# Mutating an antibody against a Rhizoctonia solani inhibitor I9 domain-containing protein

The target is an inhibitor I9 domain-containing protein from Rhizoctonia solani: MTVTAKRYIFTFKDGTKEDSDAAKKAREFIKSQGGKIVHDYGETGFSAEVPINQVNITSCFASNDLADAVEAVEEDGVVTTQ

The starting antibody Fv, with heavy and light chains each numbered sequentially: VH: QVQLQESGPGLVKPSETLSLTCTVSGFSVSGNAWHWVRQAPGKGLEWLGVIQYGLFTLYNTPFTSRLTISVDTSKNQFSLKLSSVTAADTAVYYCARPDNSGIQHWGQGTLVTVSS VL: EIVLTQSPDFQSVTPKEKVTITCRASQSVGRRLHWYQQKPDQSPKLLIKHTDELLSGIPSRFSGSGSGTDFTLTINSLEAEDAATYYCQQSYGLPWTFGQGTKLEIK

Co-folded model of the target and the binder:
């Protein structure tokens, strides 16, 4: 089995609306990194799967690239192949 | 208006542990990545490590056995401990926060001298 | 580890002249290359992020260019206040790294 992506839960800052520019930019940023939105939690946040082999996502987290809308990020699991 | 302020002893004896705290205002320490950078007198900038509470901590390779970075969410602080220090660890220590990749917010820096 | 090598290490420059500082990365960092200015006894100050994005409040005489492994900071008409040490830094990969610095002095 080979890990191909990691799943993350992104929690929006209090008062962030799901259709705000910041929330849209956060989702678009994840998609631009090759990520796929898995669940939309509305004003609370979203979950996404992000490929590990095409982008250094940890360096992006270290950069605070999602800080406009995202208060917290938690790893929720991994995606594997047979 | 993010403000970062380093605090801790300015003098540490060799073989002991250097311990610094960064007090964060204007942002919650949770949900963000926080960095330590140092600069030996007359030398360049050296990245030490990063923490994002609840997600990851990573240290620059030379420091993996001696460096600990941690978060105190109740005080809105993050900290650095560097064990077994020598004169080579004499430096100005900065806490830092990147804003969309570039490190836009720096503390004022605190000089730590390692001396007998 | 991605090594950043700056050139030159030191330069003494006449006011009003153009200054070019280069940063070479040991592997591609895309556009995740940033420039800092540091004056004596001060914290570093971010000038340019993402290769060429000038921060608010930074004079337009500063510019950045490049991609991948070769990057340039340009000061188009040097002012006395620009005497400082300049660093490049990459945020493409962890551990993050800085160049060794370029010290500019005014003649």
């Amino acid at each position: 089995m080979t890990v191909t992506a990691k799943r993350y839960i992104f929690t929006f800052k209090d008062g962030t609306k799901e259709d705000s520019d910041a929330a849209k930019k956060a989702r678009e940023f994840i998609k631009s990194q090759g990520g796929k939105i898995v669940h939309d939690y509305g004003e609370t946040g979203f979950s996404a799967e992000v490929p590990i082999n095409q982008v250094n996502i940890t360096s992006c987290f270290a950069s605070n690239d999602l800080a406009d809308a995202v208060e917290a990020v938690e790893e929720d699991g991994v995606v594997t192949t047979q | 208006q993010v403000q970062l302020q380093e605090s801790g002893p300015g003098l540490v004896k060799p073989s002991e542990t250097l311990s610094l705290t960064c007090t964060v205002s204007g942002f919650s320490v949770s949900g963000n990545a926080w960095h330590w950078v140092r600069q030996a007198p007359g030398k360049g900038l050296e990245w030490l490590g990063v923490i994002q509470y609840g997600l990851f901590t990573l240290y620059n390779t030379p420091f993996t056995s001696r460096l600990t970075i941690s978060v105190d969410t109740s005080k809105n602080q993050f900290s650095l401990k560097l064990s077994s220090v020598t004169a080579a660890d004499t430096a100005v220590y900065y806490c830092a926060r990147p804003d969309n990749s570039g490190i836009q917010h720096w503390g004022q820096g605190t000089l730590v001298t390692v001396s007998s | 580890e991605i090594v950043l090598t700056q050139s030159p290490d030191f330069q003494s420059v006449t006011p009003k002249e153009k200054v070019t500082i280069t940063c070479r990365a040991s592997q591609s960092v895309g556009r995740r290359l940033h420039w800092y200015q540091q004056k004596p006894d001060q914290s570093p100050k971010l000038l340019i992020k993402h290769t060429d994005e000038l921060l608010s409040g930074i004079p337009s005489r500063f510019s950045g260019s490049g991609s991948g492994t070769d990057f340039t900071l340009t000061i188009n008409s040097l002012e006395a206040e620009d005497a400082a040490t300049y660093y490049c830094q990459q945020s493409y990969g962890l551990p993050w790294t800085f160049g060794q610095g370029t010290k500019l002095e005014i003649k």

All structures and binding changes here are computed, not measured.

## Round 1

Q: Is heavy Arg97 to Asn with heavy Pro98 to Asn an upgrade?

A: No, it is a large predicted downgrade. In the starting template, heavy Arg97 rests against target Asn64, while heavy Pro98 meets target Ser63 and hydrogen-bonds to Asn64 through its backbone. The mutant cannot be placed reliably, perhaps because losing the rigid proline loosens the loop.

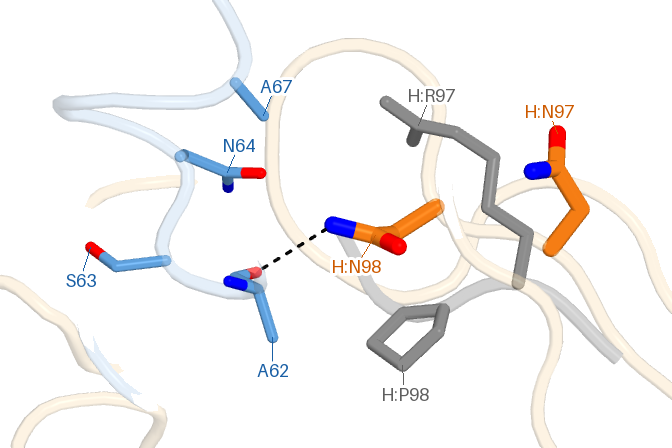
Heavy Arg97 to Asn and Pro98 to Asn near target Ser63 and Asn64, with old side chains gray, new ones orange and target residues blue. These views use one predicted model apiece and draw its polar contacts as dashes; some don't hold up in repeat predictions, and the text doesn't count them.

## Round 2

Q: What do heavy His35 to Met, heavy Ser101 to Arg and light Tyr92 to Asn do to affinity?

A: They sharply reduce predicted affinity, leaving no dependable structure. The original residues hydrogen-bond to the target: heavy His35 to Ala62, heavy Ser101 to Ser63 and Asp65, and light Tyr92 to Asn56 and Ser59. Methionine cannot replace histidine's bond, which may contribute.

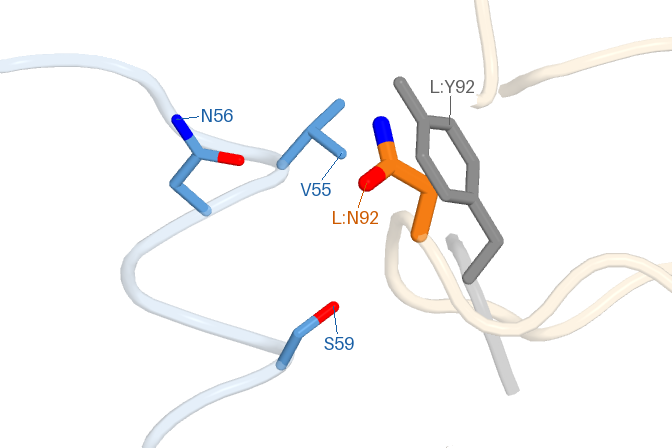
Light Tyr92 to Asn near target Val55, Asn56 and Ser59.

## Round 3

Q: Do heavy Gly31 to Lys, Asn100 to Val and Ser101 to Arg leave binding unchanged?

A: No, predicted binding falls steeply. In the template, heavy Gly31 bonds backbone to backbone with target Glu71, as the other two do with target Ser63. Bulkier side chains might disturb this close approach, though the mutant's position is uncertain.

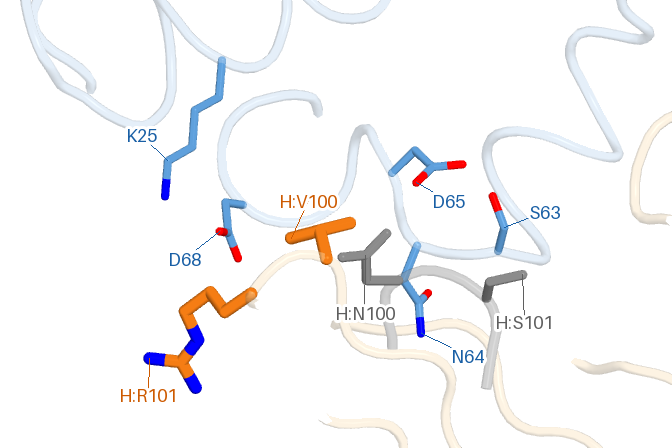
Heavy Asn100 to Val and Ser101 to Arg near target Ser63 and Asp65.

## Round 4

Q: How would binding shift with heavy Leu55 to Val and light Trp96 to Phe?

A: It is predicted to hold level, so the template stays. Heavy Leu55 touches target Tyr8, Phe61, Val73 and Glu74; the shorter valine keeps only Phe61. Light Phe96 retains packing against target Ala62 and Ser63 but lacks tryptophan's hydrogen bond to Ser59. That serine also trades a backbone partner, light Ser91, for light Leu94.

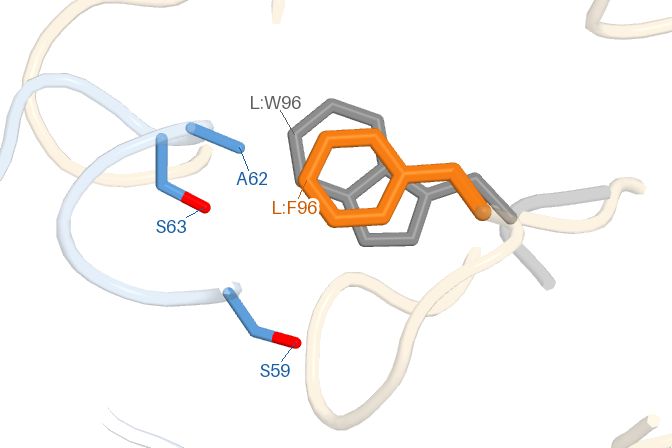
Light Trp96 to Phe near target Ser59, Ala62 and Ser63.

## Round 5

Q: Should the combination of heavy Ser30 to Val, Pro98 to Trp and Asp99 to Leu be avoided?

A: Yes, predicted binding drops severely, with no trustworthy complex. Heavy Ser30 and Asp99 only graze the target, so suspicion falls on replacing the compact proline beside target Ser63 and Asn64 with bulky tryptophan.

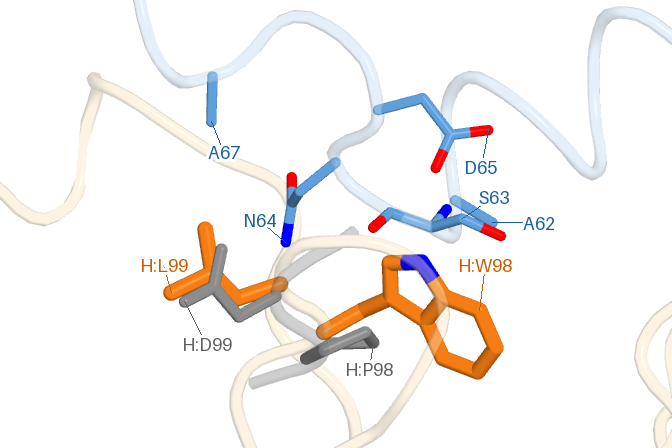
Heavy Pro98 to Trp and Asp99 to Leu, overlaid on the template's pose near target Ser63 and Asn64.

## Round 6

Q: Is heavy Leu55 to Tyr with light Arg32 to Lys and Tyr92 to Arg an upgrade?

A: No, more of a predicted sidegrade. Heavy Tyr55 keeps most of leucine's packing. Light Lys32, though still positive, loses arginine's salt bridge to target Asp65 and hydrogen bond to Ser63. Light Arg92 bonds to target Asn56, where tyrosine's backbone reached both Asn56 and Ser59.

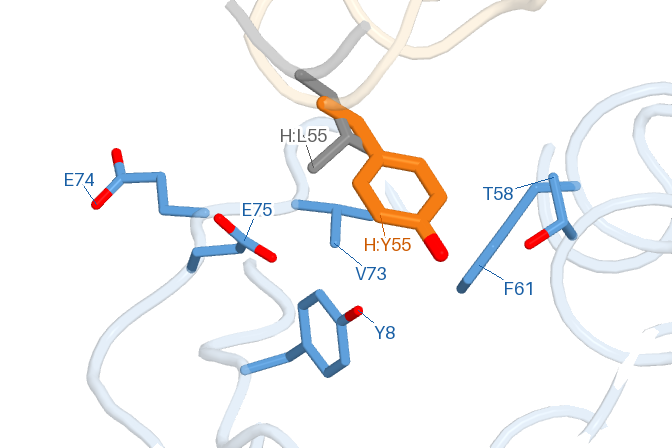
Heavy Leu55 to Tyr near target Tyr8, Phe61 and Val73.

## Round 7

Q: What do heavy Arg97 to Lys and light Ser91 to Arg do to affinity?

A: They greatly reduce it in the prediction. In the template, heavy Arg97 contacts target Asn64, and light Ser91's backbone bonds to target Ser59. Arginine may be too large for the serine's spot against the target helix, but no reliable model confirms this.

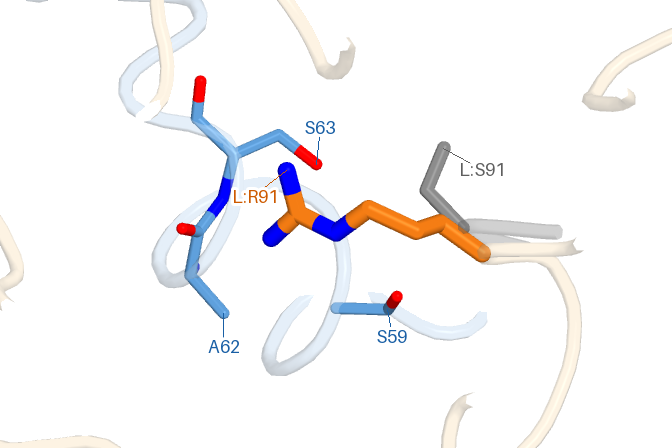
Light Ser91 to Arg, overlaid on the template's pose near target Ser59, Ala62 and Ser63.

## Round 8

Q: Do light Arg32 to Asn and Tyr92 to Gln leave binding unchanged?

A: Yes, predicted binding is about the same. Light Asn32 loses the links to target Ser63 and Asp65, and light Gln92 merely brushes target Asn56 and Ser59, formerly hydrogen-bond partners. As in round 6, the salt bridge looks dispensable.

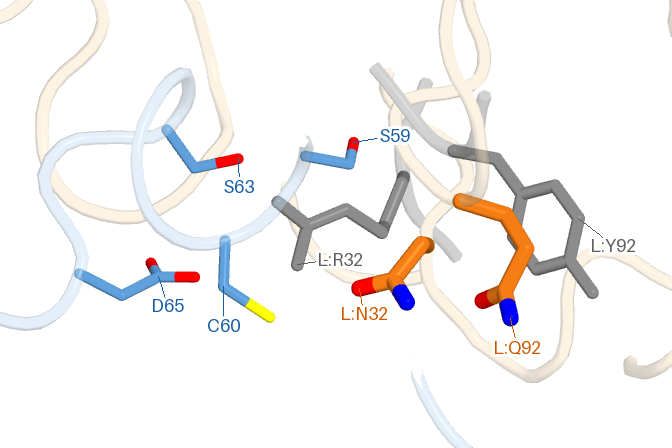
Light Arg32 to Asn and Tyr92 to Gln near target Ser59, Ser63 and Asp65.

## Round 9

Q: How would binding shift with heavy Ser30 to Arg and Leu55 to Phe?

A: Little shift is expected. Heavy position 30 loses a faint touch on target Glu71, while heavy Phe55 keeps target Phe61 and Val73 but loses Tyr8 and Glu74. This hydrophobic patch seems to accept several shapes.

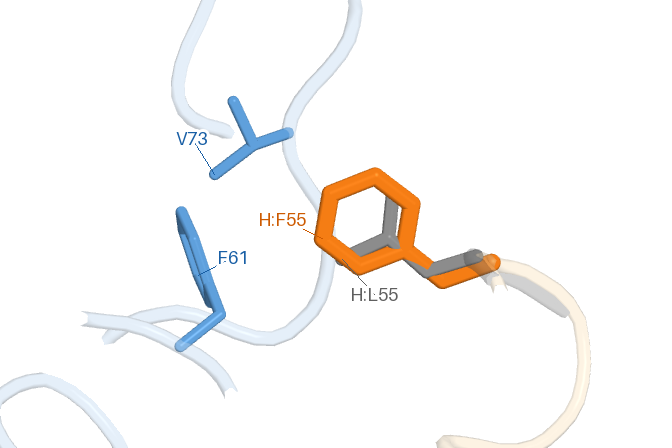
Heavy Leu55 to Phe near target Phe61 and Val73, with the template overlaid on the new pose.

## Round 10

Q: Should heavy Pro98 to Asn with light Arg32 to Lys and Gly93 to Leu be avoided?

A: Yes, modelled binding plunges, and the new contacts are unclear. Light Lys32 is tolerated in round 6, which points toward losing the proline at target Ser63 and Asn64, or adding bulk where light Gly93 skims target Asn56 and Ser59.

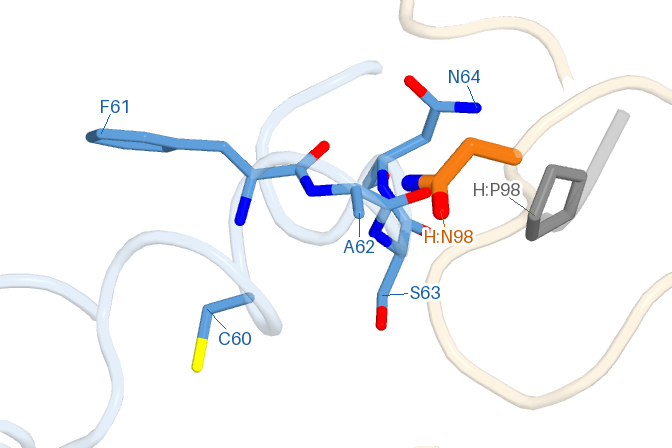
Heavy Pro98 to Asn, overlaid on the template's pose near target Ser63 and Asn64.

## Round 11

Q: Are heavy Phe56 to Ser, heavy Pro98 to Met and light Arg32 to Tyr an upgrade?

A: No, they are a major predicted downgrade, without a settled binding position. Heavy Phe56 covers target Thr58, Phe61 and Ala62, which little serine could hardly do. The proline's packing and arginine's salt bridge are also at stake, so blame cannot be assigned.

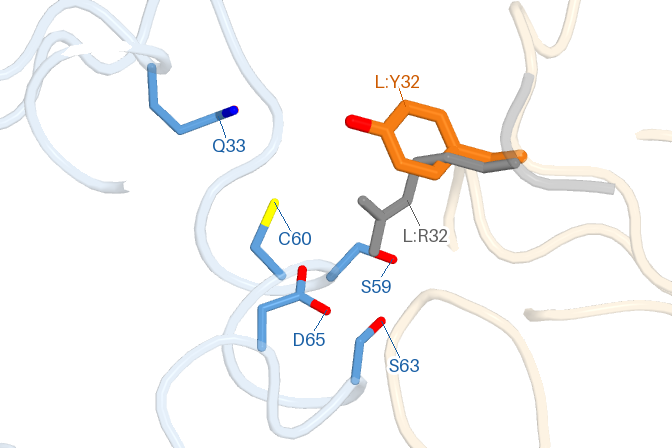
Light Arg32 to Tyr, overlaid on the template's pose near target Ser63 and Asp65.

## Round 12

Q: What do heavy Ala33 to His, light Arg32 to Phe and light Gly93 to Ser do to affinity?

A: They cut predicted affinity drastically. Heavy Ala33 nestles against target Ala62, its backbone bonding to target Asn64. Histidine may crowd that spot, but without a credible structure, the light mutations remain suspects too.

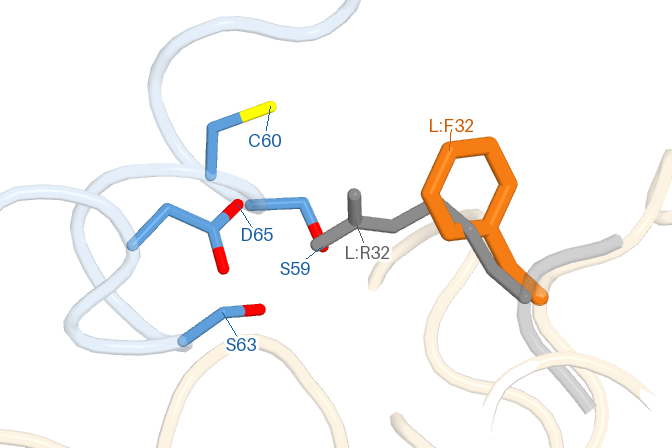
Light Arg32 to Phe, overlaid on the template's pose near target Ser63 and Asp65.

## Round 13

Q: Do heavy Val50 to Phe and Gln52 to Met leave binding unchanged?

A: Yes, roughly unchanged in the model. Heavy Phe50 adds target Thr58 to valine's contact with Ala62, while heavy position 52 stays marginal. Losses nearby may cancel that gain: heavy Leu55 leaves target Phe61, and heavy Phe56 and light Leu94 leave target Ala62.

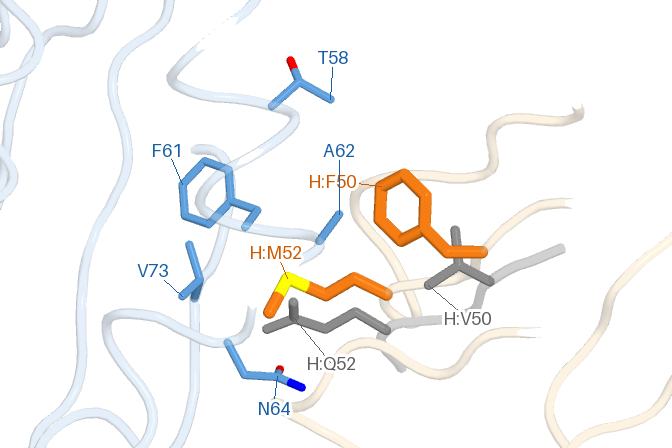
Heavy Val50 to Phe and Gln52 to Met near target Thr58, Phe61 and Ala62.

## Round 14

Q: How would binding shift with heavy Asn100 to Ser and light Tyr92 to Phe?

A: It is predicted to strengthen, and this becomes the template. Heavy Ser100 preserves the backbone bond to target Ser63. Light Phe92, lacking tyrosine's hydroxyl, lies against target Gln54 instead of bonding to Asn56 and Ser59, while heavy Leu55 loses target Tyr8. Either the new ring packing or the smaller serine could be responsible.

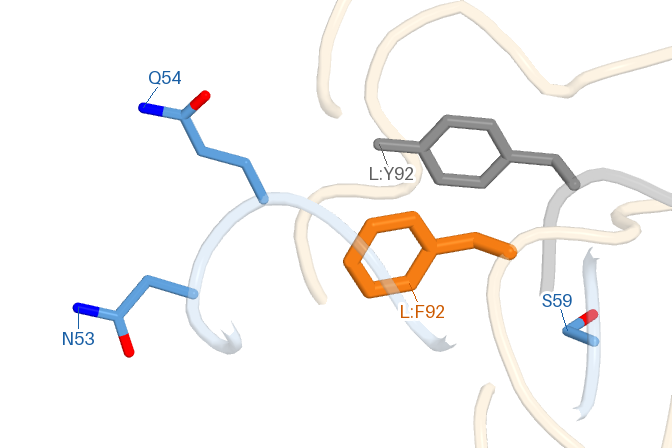
Light Tyr92 to Phe near target Asn53, Gln54 and Ser59.

## Round 15

Q: Should the combination of heavy Gly31 to Asp, Asn32 to Tyr and Gln52 to Lys be avoided?

A: No, it boosts predicted binding and joins the template. All three old residues make only glancing contact. Now the negative heavy Asp31 forms a salt bridge with target Lys13, and heavy Tyr32 lays its ring against target Asn64 and Ala67. Heavy Lys52 finds no lasting partner, and heavy Arg97 loses target Asn64. The new charge pair and packing plausibly explain the gain, though neither is tested alone.

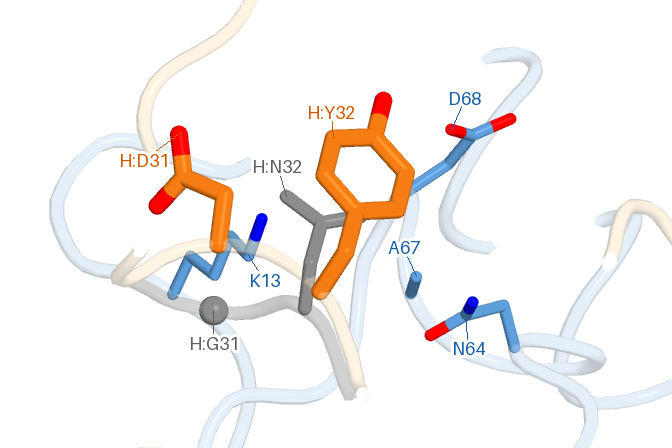
Heavy Gly31 to Asp and Asn32 to Tyr near target Lys13, Asn64 and Ala67.

## Round 16

Q: Is light Gly93 to Asp with light Trp96 to Phe an upgrade?

A: No, it is a predicted downgrade. Light Asp93 turns a faint contact with target Asn56 into a hydrogen bond, but light Phe96 loses the bond to target Ser59 and packing against Ser63. Backbone bonds to target Ser59 move from light Ser91 to light Phe92 and Leu94, and heavy Ser100 loses its bond to target Ser63. Round 4 tolerates light Phe96, so context or the aspartate may matter.

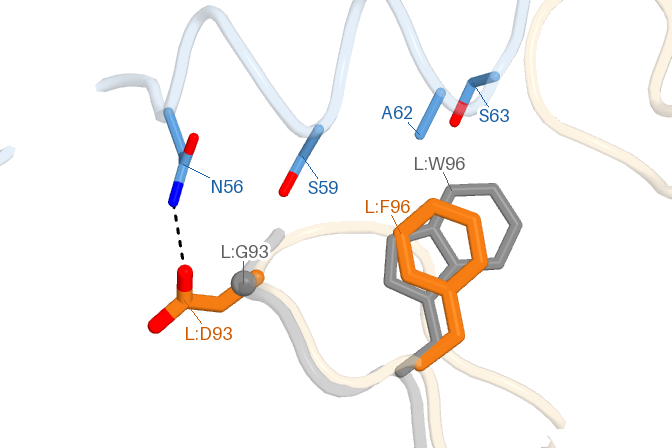
Light Gly93 to Asp and Trp96 to Phe near target Asn56, Ser59 and Ser63.

## Round 17

Q: What do heavy Ser101 to Phe, light Phe92 to Thr and light Trp96 to His do to affinity?

A: They reduce predicted affinity, so the template stands. Heavy Phe101 reaches target Phe29, and its backbone bond switches from target Ser63 to Asp65. Light Thr92 gives up the packing against target Gln54, while light His96 keeps target Ser59 and Ala62 but loses Ser63. These losses may outweigh the new contacts.

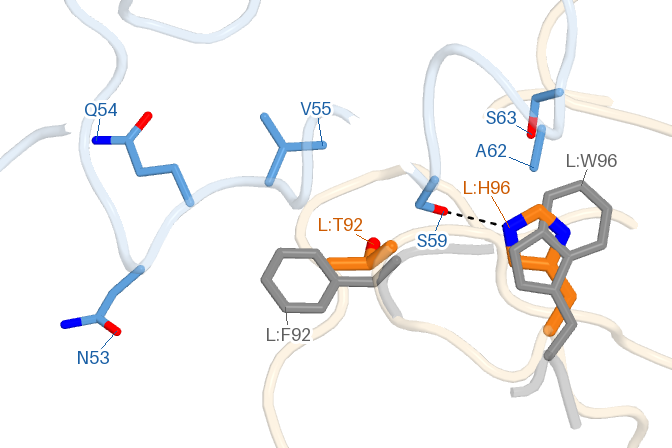
Light Phe92 to Thr and Trp96 to His near target Gln54, Ser59 and Ser63.

## What this target wants

The best design combines rounds 14 and 15 and is predicted to bind far better than the start: VH: QVQLQESGPGLVKPSETLSLTCTVSGFSVSDYAWHWVRQAPGKGLEWLGVIKYGLFTLYNTPFTSRLTISVDTSKNQFSLKLSSVTAADTAVYYCARPDSSGIQHWGQGTLVTVSS VL: EIVLTQSPDFQSVTPKEKVTITCRASQSVGRRLHWYQQKPDQSPKLLIKHTDELLSGIPSRFSGSGSGTDFTLTINSLEAEDAATYYCQQSFGLPWTFGQGTKLEIK

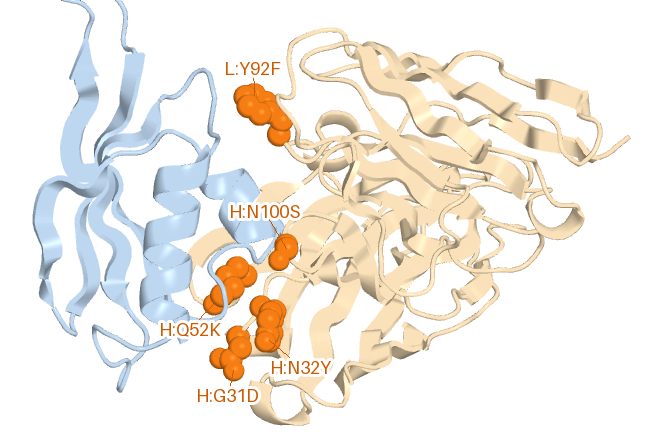
The final complex, with the target pale blue, the binder pale orange and mutated side chains as orange spheres.

The predictions favor a close fit around target Thr58 to Asn64. Heavy Ala33, His35, Val50 and Phe56 and light Trp96 surround target Ala62 with small, hydrophobic or aromatic side chains, while heavy Pro98, Ser100 and Ser101 offer backbone bonds to target Ser63 and Asn64.

Around that core, they favor an acid at heavy 31 facing target Lys13 and aromatic rings at heavy 32 and light 92, although these arrive alongside other mutations. Heavy 55 accepts various hydrophobic or aromatic residues, and light Arg32's salt bridge appears optional.

They disfavor every tested combination that replaces heavy Pro98 or Arg97, enlarges heavy Ala33, heavy Ser101 or light Ser91, or removes heavy His35 or Phe56. The safest predicted route is to preserve the core and add contacts at its rim.